Scientist: The site on this coenzyme Q-binding protein, a COQ10 START domain-containing protein from Oxalobacter, is lined largely with aromatic and aliphatic side chains, with polar groups scattered among them. How does a minibinder fill it without crowding it or burying polar atoms unpaired?

The target sequence is: MTIVHKSVVLSYSAEQMYALVENIEAYPSFLPWCDSVDVQRDNVNHTAVATISINFCGIRQSFSTCNVNVAPVSIQMRLVRGPFRKLDGRWIFTALNDRQCRVELHLAYEFSHFFLEKLIGPVFDIVTSSLVDSFCERAKKVYG

The starting binder is: SRLRRVMRAIEKRYREIKRAFEELLREVAGKVSEEELRELREYIEQLLRDFVFAATFLMFMAGPFLRN

Modelled complex:
Amino acid sequence: MTIVHKSVVLSYSAEQMYALVENIEAYPSFLPWCDSVDVQRDNVNHTAVATISINFCGIRQSFSTCNVNVAPVSIQMRLVRGPFRKLDGRWIFTALNDRQCRVELHLAYEFSHFFLEKLIGPVFDIVTSSLVDSFCERAKKVYG
Amino acid sequence: SRLRRVMRAIEKRYREIKRAFEELLREVAGKVSEEELRELREYIEQLLRDFVFAATFLMFMAGPFLRN
């Protein structure tokens, strides 16, 4: 099992940073391979099931996540179905004060195919190395 | 944008992996039975679908911050 952890302290509130991630209905507007998202929310239990239809390099398929939201503290996204022993992610937003928070990303993955782990590792590196600079850039674009 | 740069890098990785597997299939063609070749091809195709599945999930997770 592989675990990836990224963390940064930003001069934005936990509520502000949580809001940037929470609106999964908007994701098709900026993810080019994402054709649609169908979201079924449970506002009593603070969960959502999202079904995402994708088209990447001519491969058409879908996946579903179960999202557990604890506003403004955390968002967990777990794959509901697939050929994996584990594939999930969690965003954590820790308020340091009213104007600052620590943003954390925790990724945990384990695939049933040994060879797949070797192939996907560089993809995780590409994405996670891009995140360090992005948190502040995105918040600045949205909030000033 | 950063998201498009990340996407292109992942597409490049996918194409490299697919090309390597296509070369493997050509190299073993005629050295294994037709059934063994078909089974290997099916395994490779599933592996590529699983790669795309994992890659798109990761980009889905990280996407809100990569869209700049």

Colleague: Its second helix supplies most of the contacts, with the first alongside. All structures and binding effects here come from computation, with nothing measured in an experiment.

Scientist: What happens with histidine in place of the binder's Gly63?

Colleague: Predicted affinity is lower. Glycine only grazes the target's Phe30 and Leu31, while histidine presses against both and Tyr27. The binder's neighboring Pro64 and Phe65 lose contacts, suggesting that the ring displaces this end of the second helix.

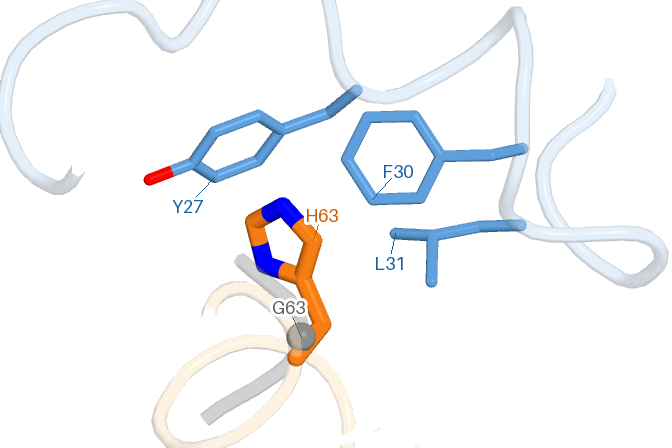
Histidine in place of Gly63 beside target Tyr27, Phe30 and Leu31, with the old side chain gray, the new orange and target residues blue. These views use one predicted model apiece and draw its polar contacts as dashes; the discussion ignores those that don't recur across predictions.

Scientist: And asparagine in place of Ile10, phenylalanine in place of Leu47 and tyrosine in place of Phe60, together?

Colleague: That variant is a far poorer predicted binder. Asn10, on the first helix, loses the target's Val123. Phe47 trades target His113 and Phe115 for Leu119. Tyr60 reaches target Trp33 and Thr65 but makes no hydrogen bond. Lost nonpolar contact and an unpaired hydroxyl are both plausible costs, which this combination cannot separate.

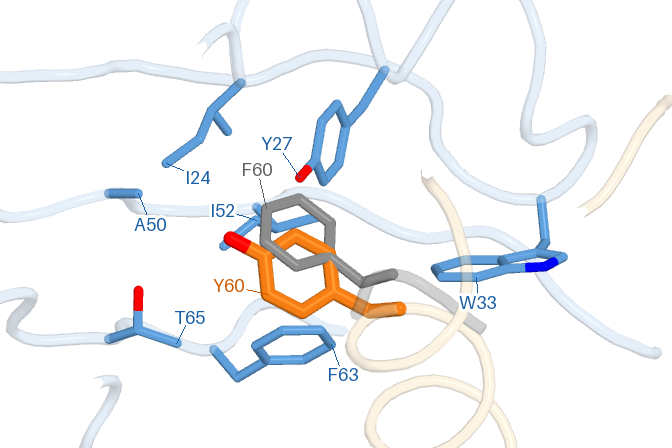
Tyrosine in place of Phe60, near target Tyr27, Trp33, Ile52, Phe63 and Thr65.

Scientist: What about glutamine in place of Met7, glutamate in place of Leu47 and valine in place of Ala54?

Colleague: These mutations are predicted to improve binding, and this becomes the working design. Gln7 keeps methionine's contacts with target Pro32 and Trp33. Glu47 hydrogen-bonds to the target backbone from Phe114 to Leu116. Val54 retains target Phe84, Phe111 and Ile120 and adds Phe124, perhaps filling spare nonpolar space, though no mutation is isolated.

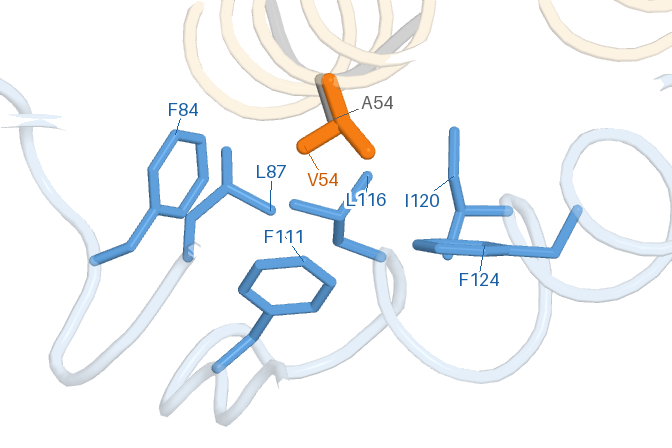
Valine in place of Ala54, among target Phe84, Phe111, Ile120 and Phe124.

Scientist: Suppose it takes threonine in place of Arg2, methionine in place of Arg49 and aspartate in place of Val52.

Colleague: Predicted affinity is much lower. Thr2 forfeits the salt bridge to target Glu137, while Met49 preserves a backbone hydrogen bond to target Gln61. Asp52 also bonds to Gln61, but puts a charge against the target's Phe56 and Ile59. That or the missing salt bridge could be responsible.

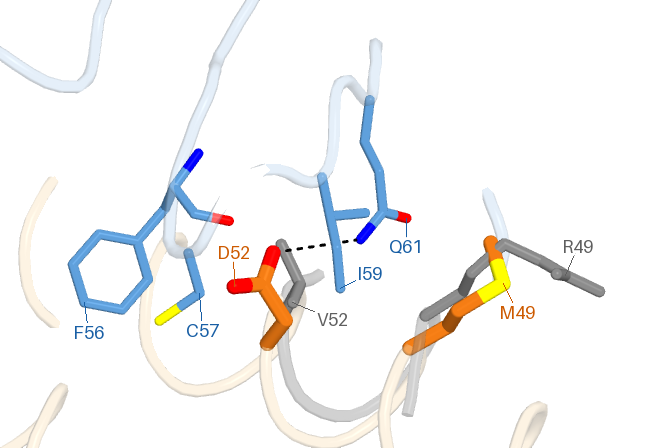
Aspartate in place of Val52 and methionine in place of Arg49, near target Phe56, Ile59 and Gln61.

Scientist: How about leucine in place of Ile17 with tyrosine in place of Phe65?

Colleague: The pair is predicted to destabilize the complex greatly. Leu17 touches target Leu119 just as isoleucine does. Tyr65, however, loses the target's Met17, Leu20 and Arg138. Its hydroxyl may suit this greasy pocket poorly, although the leucine could contribute too.

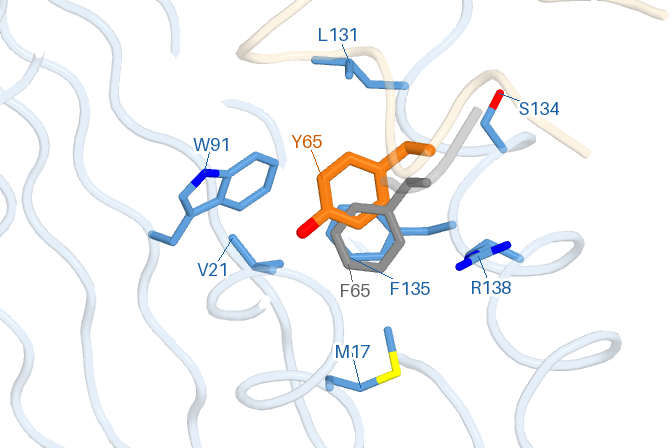
Tyrosine in place of Phe65, with target Met17, Val21, Trp91 and Phe135.

Scientist: And tyrosine in place of Val54, valine in place of Leu66 and alanine in place of Arg67?

Colleague: In the predictions, that scores far below the working design. Tyr54 gains target Tyr109 but loses Phe124, and may be too bulky there. Val66 exchanges contact with target Ser130 for a backbone bond to Ser134. Ala67, in the tail, removes a like charge near target Arg138 and bonds to its backbone, but any benefit is outweighed.

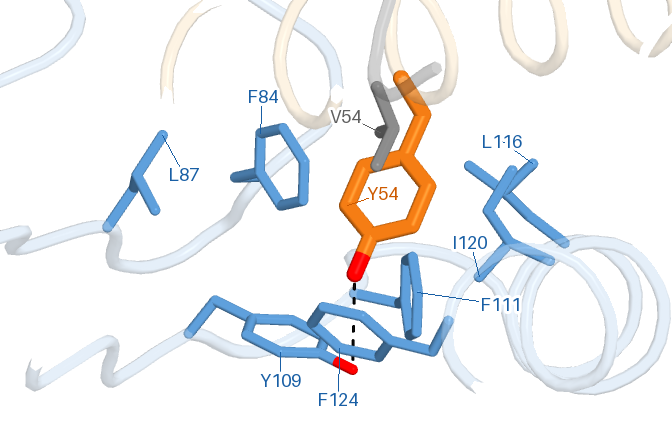
Tyrosine in place of Val54, near target Phe84, Tyr109, Phe111 and Phe124.

Scientist: What does tyrosine in place of Arg15 do?

Colleague: Predicted affinity is about the same. This first-helix arginine has no lasting partner, and tyrosine reaches only the target's Cys57, apparently too peripheral a contact to matter. Arginine stays.

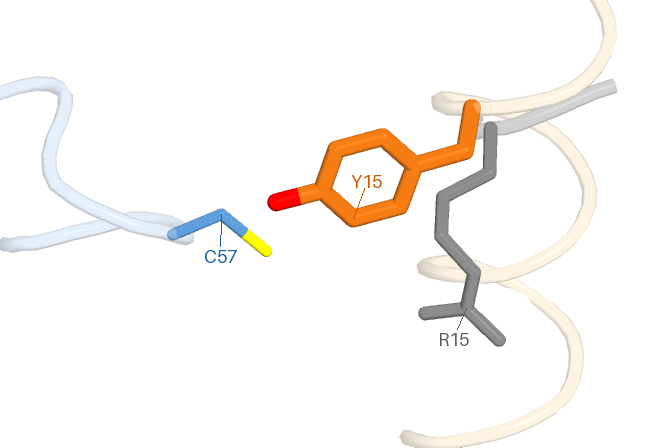
Tyrosine in place of Arg15, beside target Cys57.

Scientist: And phenylalanine in place of Tyr14?

Colleague: It is an equivalent predicted binder. Either ring rests on target Phe56 and Ile59, so the hydroxyl seems dispensable. The working design keeps tyrosine.

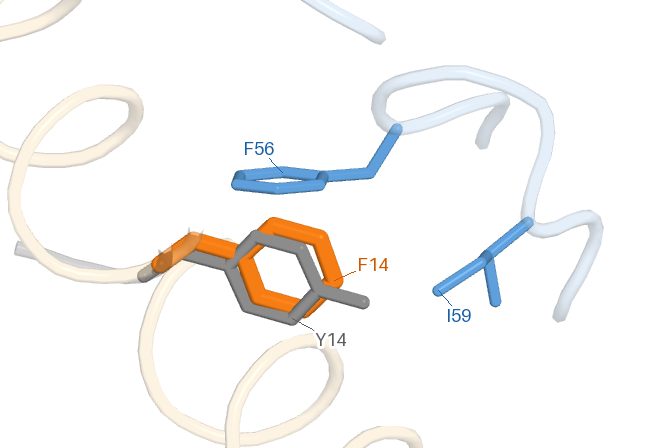
Phenylalanine in place of Tyr14, against target Phe56 and Ile59.

Scientist: What about asparagine in place of Asp50 with alanine in place of Phe57?

Colleague: Together they are predicted to impair binding. Asn50 loses the hydrogen bond to target His113. Ala57 keeps target Phe63 and picks up Leu79, but gives up Thr65, Leu87 and Asp88, probably leaving a gap against the strands. Either loss could matter.

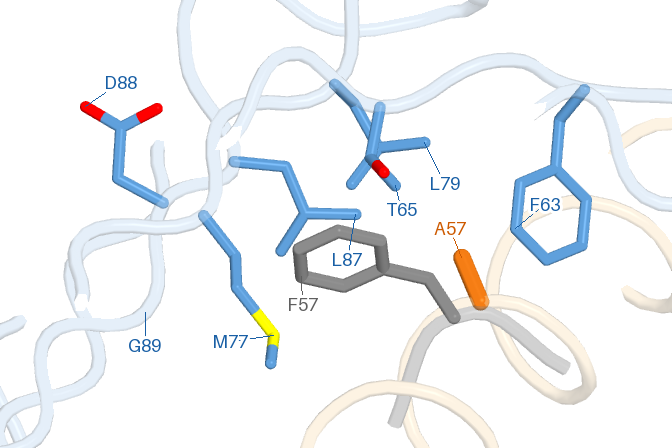
Alanine in place of Phe57, near target Phe63, Thr65, Leu79, Leu87 and Asp88.

Scientist: What if leucine returns in place of Glu47?

Colleague: Predicted binding hardly moves, so glutamate stays. Leucine gives up the bonds to the target backbone but adds contact with target Leu116 and Leu119, seemingly an even trade. That suggests the earlier gain owes more to the binder's Gln7 or Val54.

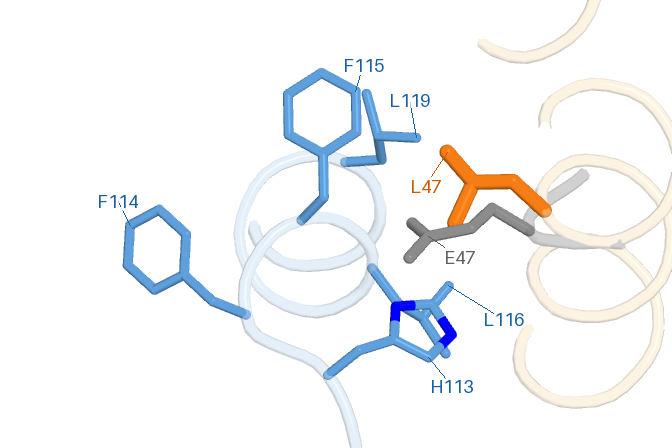
Leucine in place of Glu47, beside target His113, Phe115, Leu116 and Leu119.

Scientist: And tyrosine in place of Leu66?

Colleague: This is a poorer predicted binder. Tyrosine keeps leucine's contacts with target Ser130 and Leu131, and even hydrogen-bonds to Ser130 and the Val127 backbone. Yet the binder's Phe65 loses its backbone bond to target Ser134, so accommodating the ring may disturb its neighbor.

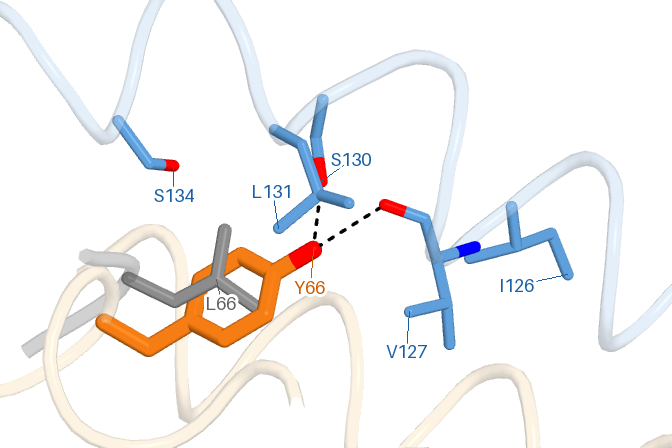
Tyrosine in place of Leu66, along target Val127, Ser130, Leu131 and Ser134.

Scientist: How does tryptophan in place of Phe65 fare?

Colleague: It scores level with the working design in the predictions, and phenylalanine stays. Tryptophan retains the pocket contacts and adds target Phe93 and Leu131, but backbone bonds from binder positions 65 and 61 disappear. The pocket evidently has room, so size alone is unlikely to explain the Tyr65 variant.

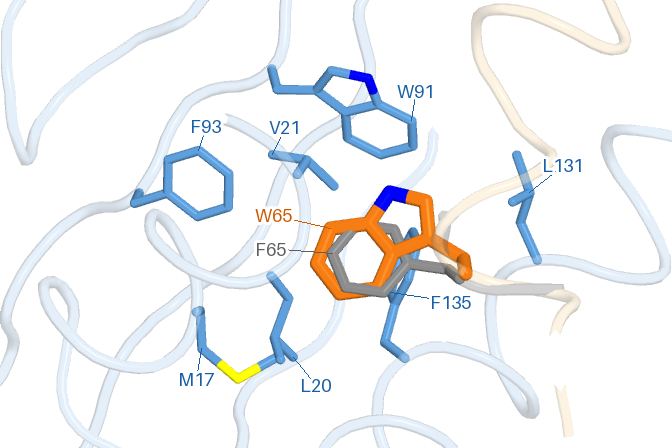
Tryptophan in place of Phe65, among target Met17, Leu20, Trp91, Phe93 and Phe135.

Scientist: What about alanine in place of Val52?

Colleague: Predicted affinity is higher, and alanine enters the working design. Both side chains touch target Phe56, so the local contacts do not explain it. Elsewhere, the binder's Thr56 gains target Phe63 and its Phe60 gains target Leu31, hinting that a smaller side chain lets the helix settle better.

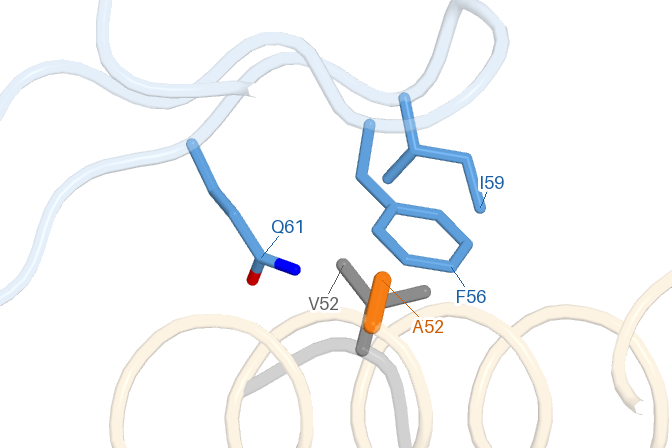
Alanine in place of Val52, near target Phe56, Ile59 and Gln61.

Scientist: And serine in place of Ala55?

Colleague: The modelled complex is about as stable. Alanine brushes the target's Trp33, Phe56, Ile120 and Val123, while serine leans on Phe56 without forming a hydrogen bond. The small hydroxyl seems tolerated, but alanine stays.

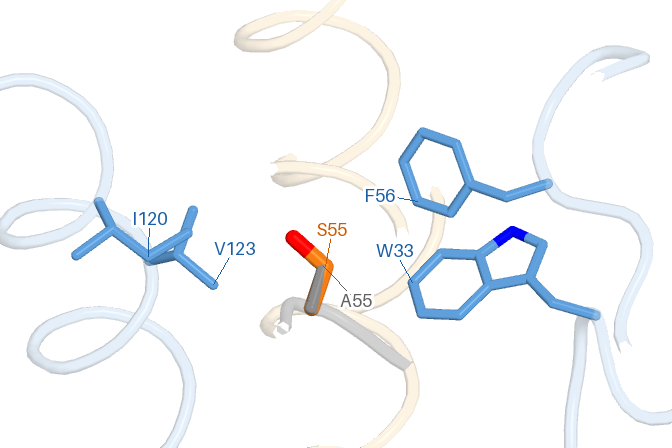
Serine in place of Ala55, near target Trp33, Phe56, Ile120 and Val123.

Scientist: What follows from glutamine in place of Arg13?

Colleague: There is no clear change in predicted binding. Arginine, on the first helix, bonds to the target's Leu119 backbone and lies against Pro122, whereas glutamine merely skims Pro122. That bond apparently contributes little, though arginine is retained.

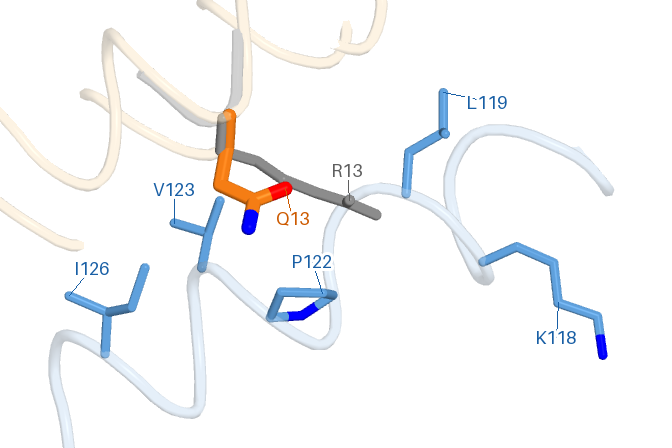
Glutamine in place of Arg13, near target Leu119 and Pro122.

Scientist: And tyrosine in place of Arg15, now that the binder has Ala52?

Colleague: Again, predicted affinity is essentially unchanged. Tyrosine finds target Cys57 where arginine has no stable contact, and it is not carried forward.

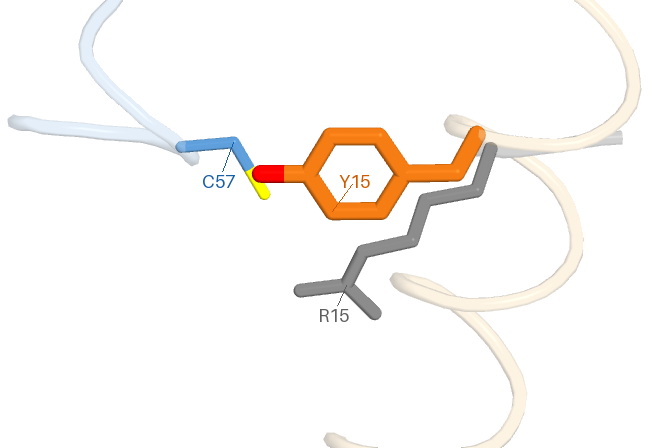
Tyrosine in place of Arg15, next to target Cys57.

Scientist: What about isoleucine in place of Phe53 with tyrosine in place of Phe60?

Colleague: The pair is predicted to stabilize the complex, and both are kept. Ile53 holds target Gln61, Phe63 and Leu79 while releasing Gly82 and Pro83. Tyr60 keeps most of phenylalanine's contacts and hydrogen-bonds to target Thr65 and Asn67, bonds absent from the earlier Tyr60 variant. The smaller residues at binder positions 52 and 53 may let the hydroxyl reach them, but neither new mutation can be credited alone.

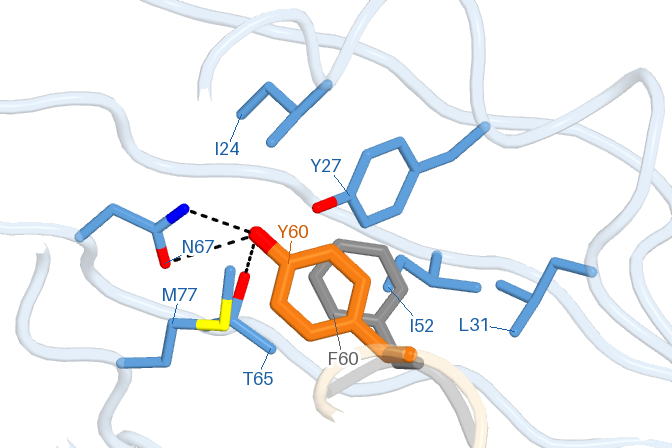
Tyrosine in place of Phe60, with target Tyr27, Ile52, Thr65, Asn67 and Met77.

Scientist: Which design is best overall?

Colleague: That one, carrying Gln7, Glu47, Ala52, Ile53, Val54 and Tyr60. It is a far better predicted binder than the start, and its interface is modelled with confidence.

Its sequence is: SRLRRVQRAIEKRYREIKRAFEELLREVAGKVSEEELRELREYIEQELRDFAIVATFLMYMAGPFLRN

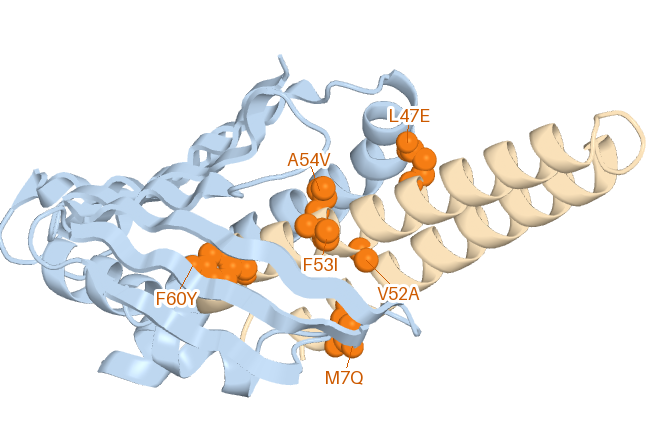
The final complex, with the target pale blue, the binder pale orange and side chains that differ from the start as orange spheres.

Scientist: So what does this target want from a binder?

Colleague: The predictions favor a closely fitted, mostly nonpolar second helix. On the binder, that means a large ring at 57, phenylalanine or tryptophan at 65, and Leu58 and Met61 against the target's hydrophobic lining. They favor alanine at 52, glycine at 63 and leucine at 66, with valine at 54 and isoleucine at 53 supported only in combinations. Tyrosine suits 60 when its hydroxyl finds partners. Ile10, the Arg2 salt bridge and Asp50 seem worth keeping, while 13, 14, 15, 47 and 55 tolerate the mutations tried.

The predictions argue against histidine at 63 and tyrosine at 66 and, less directly, against charge at 52 or tyrosine at 54 or 65. Extra contacts seem to help only when the rest of the helix stays well seated.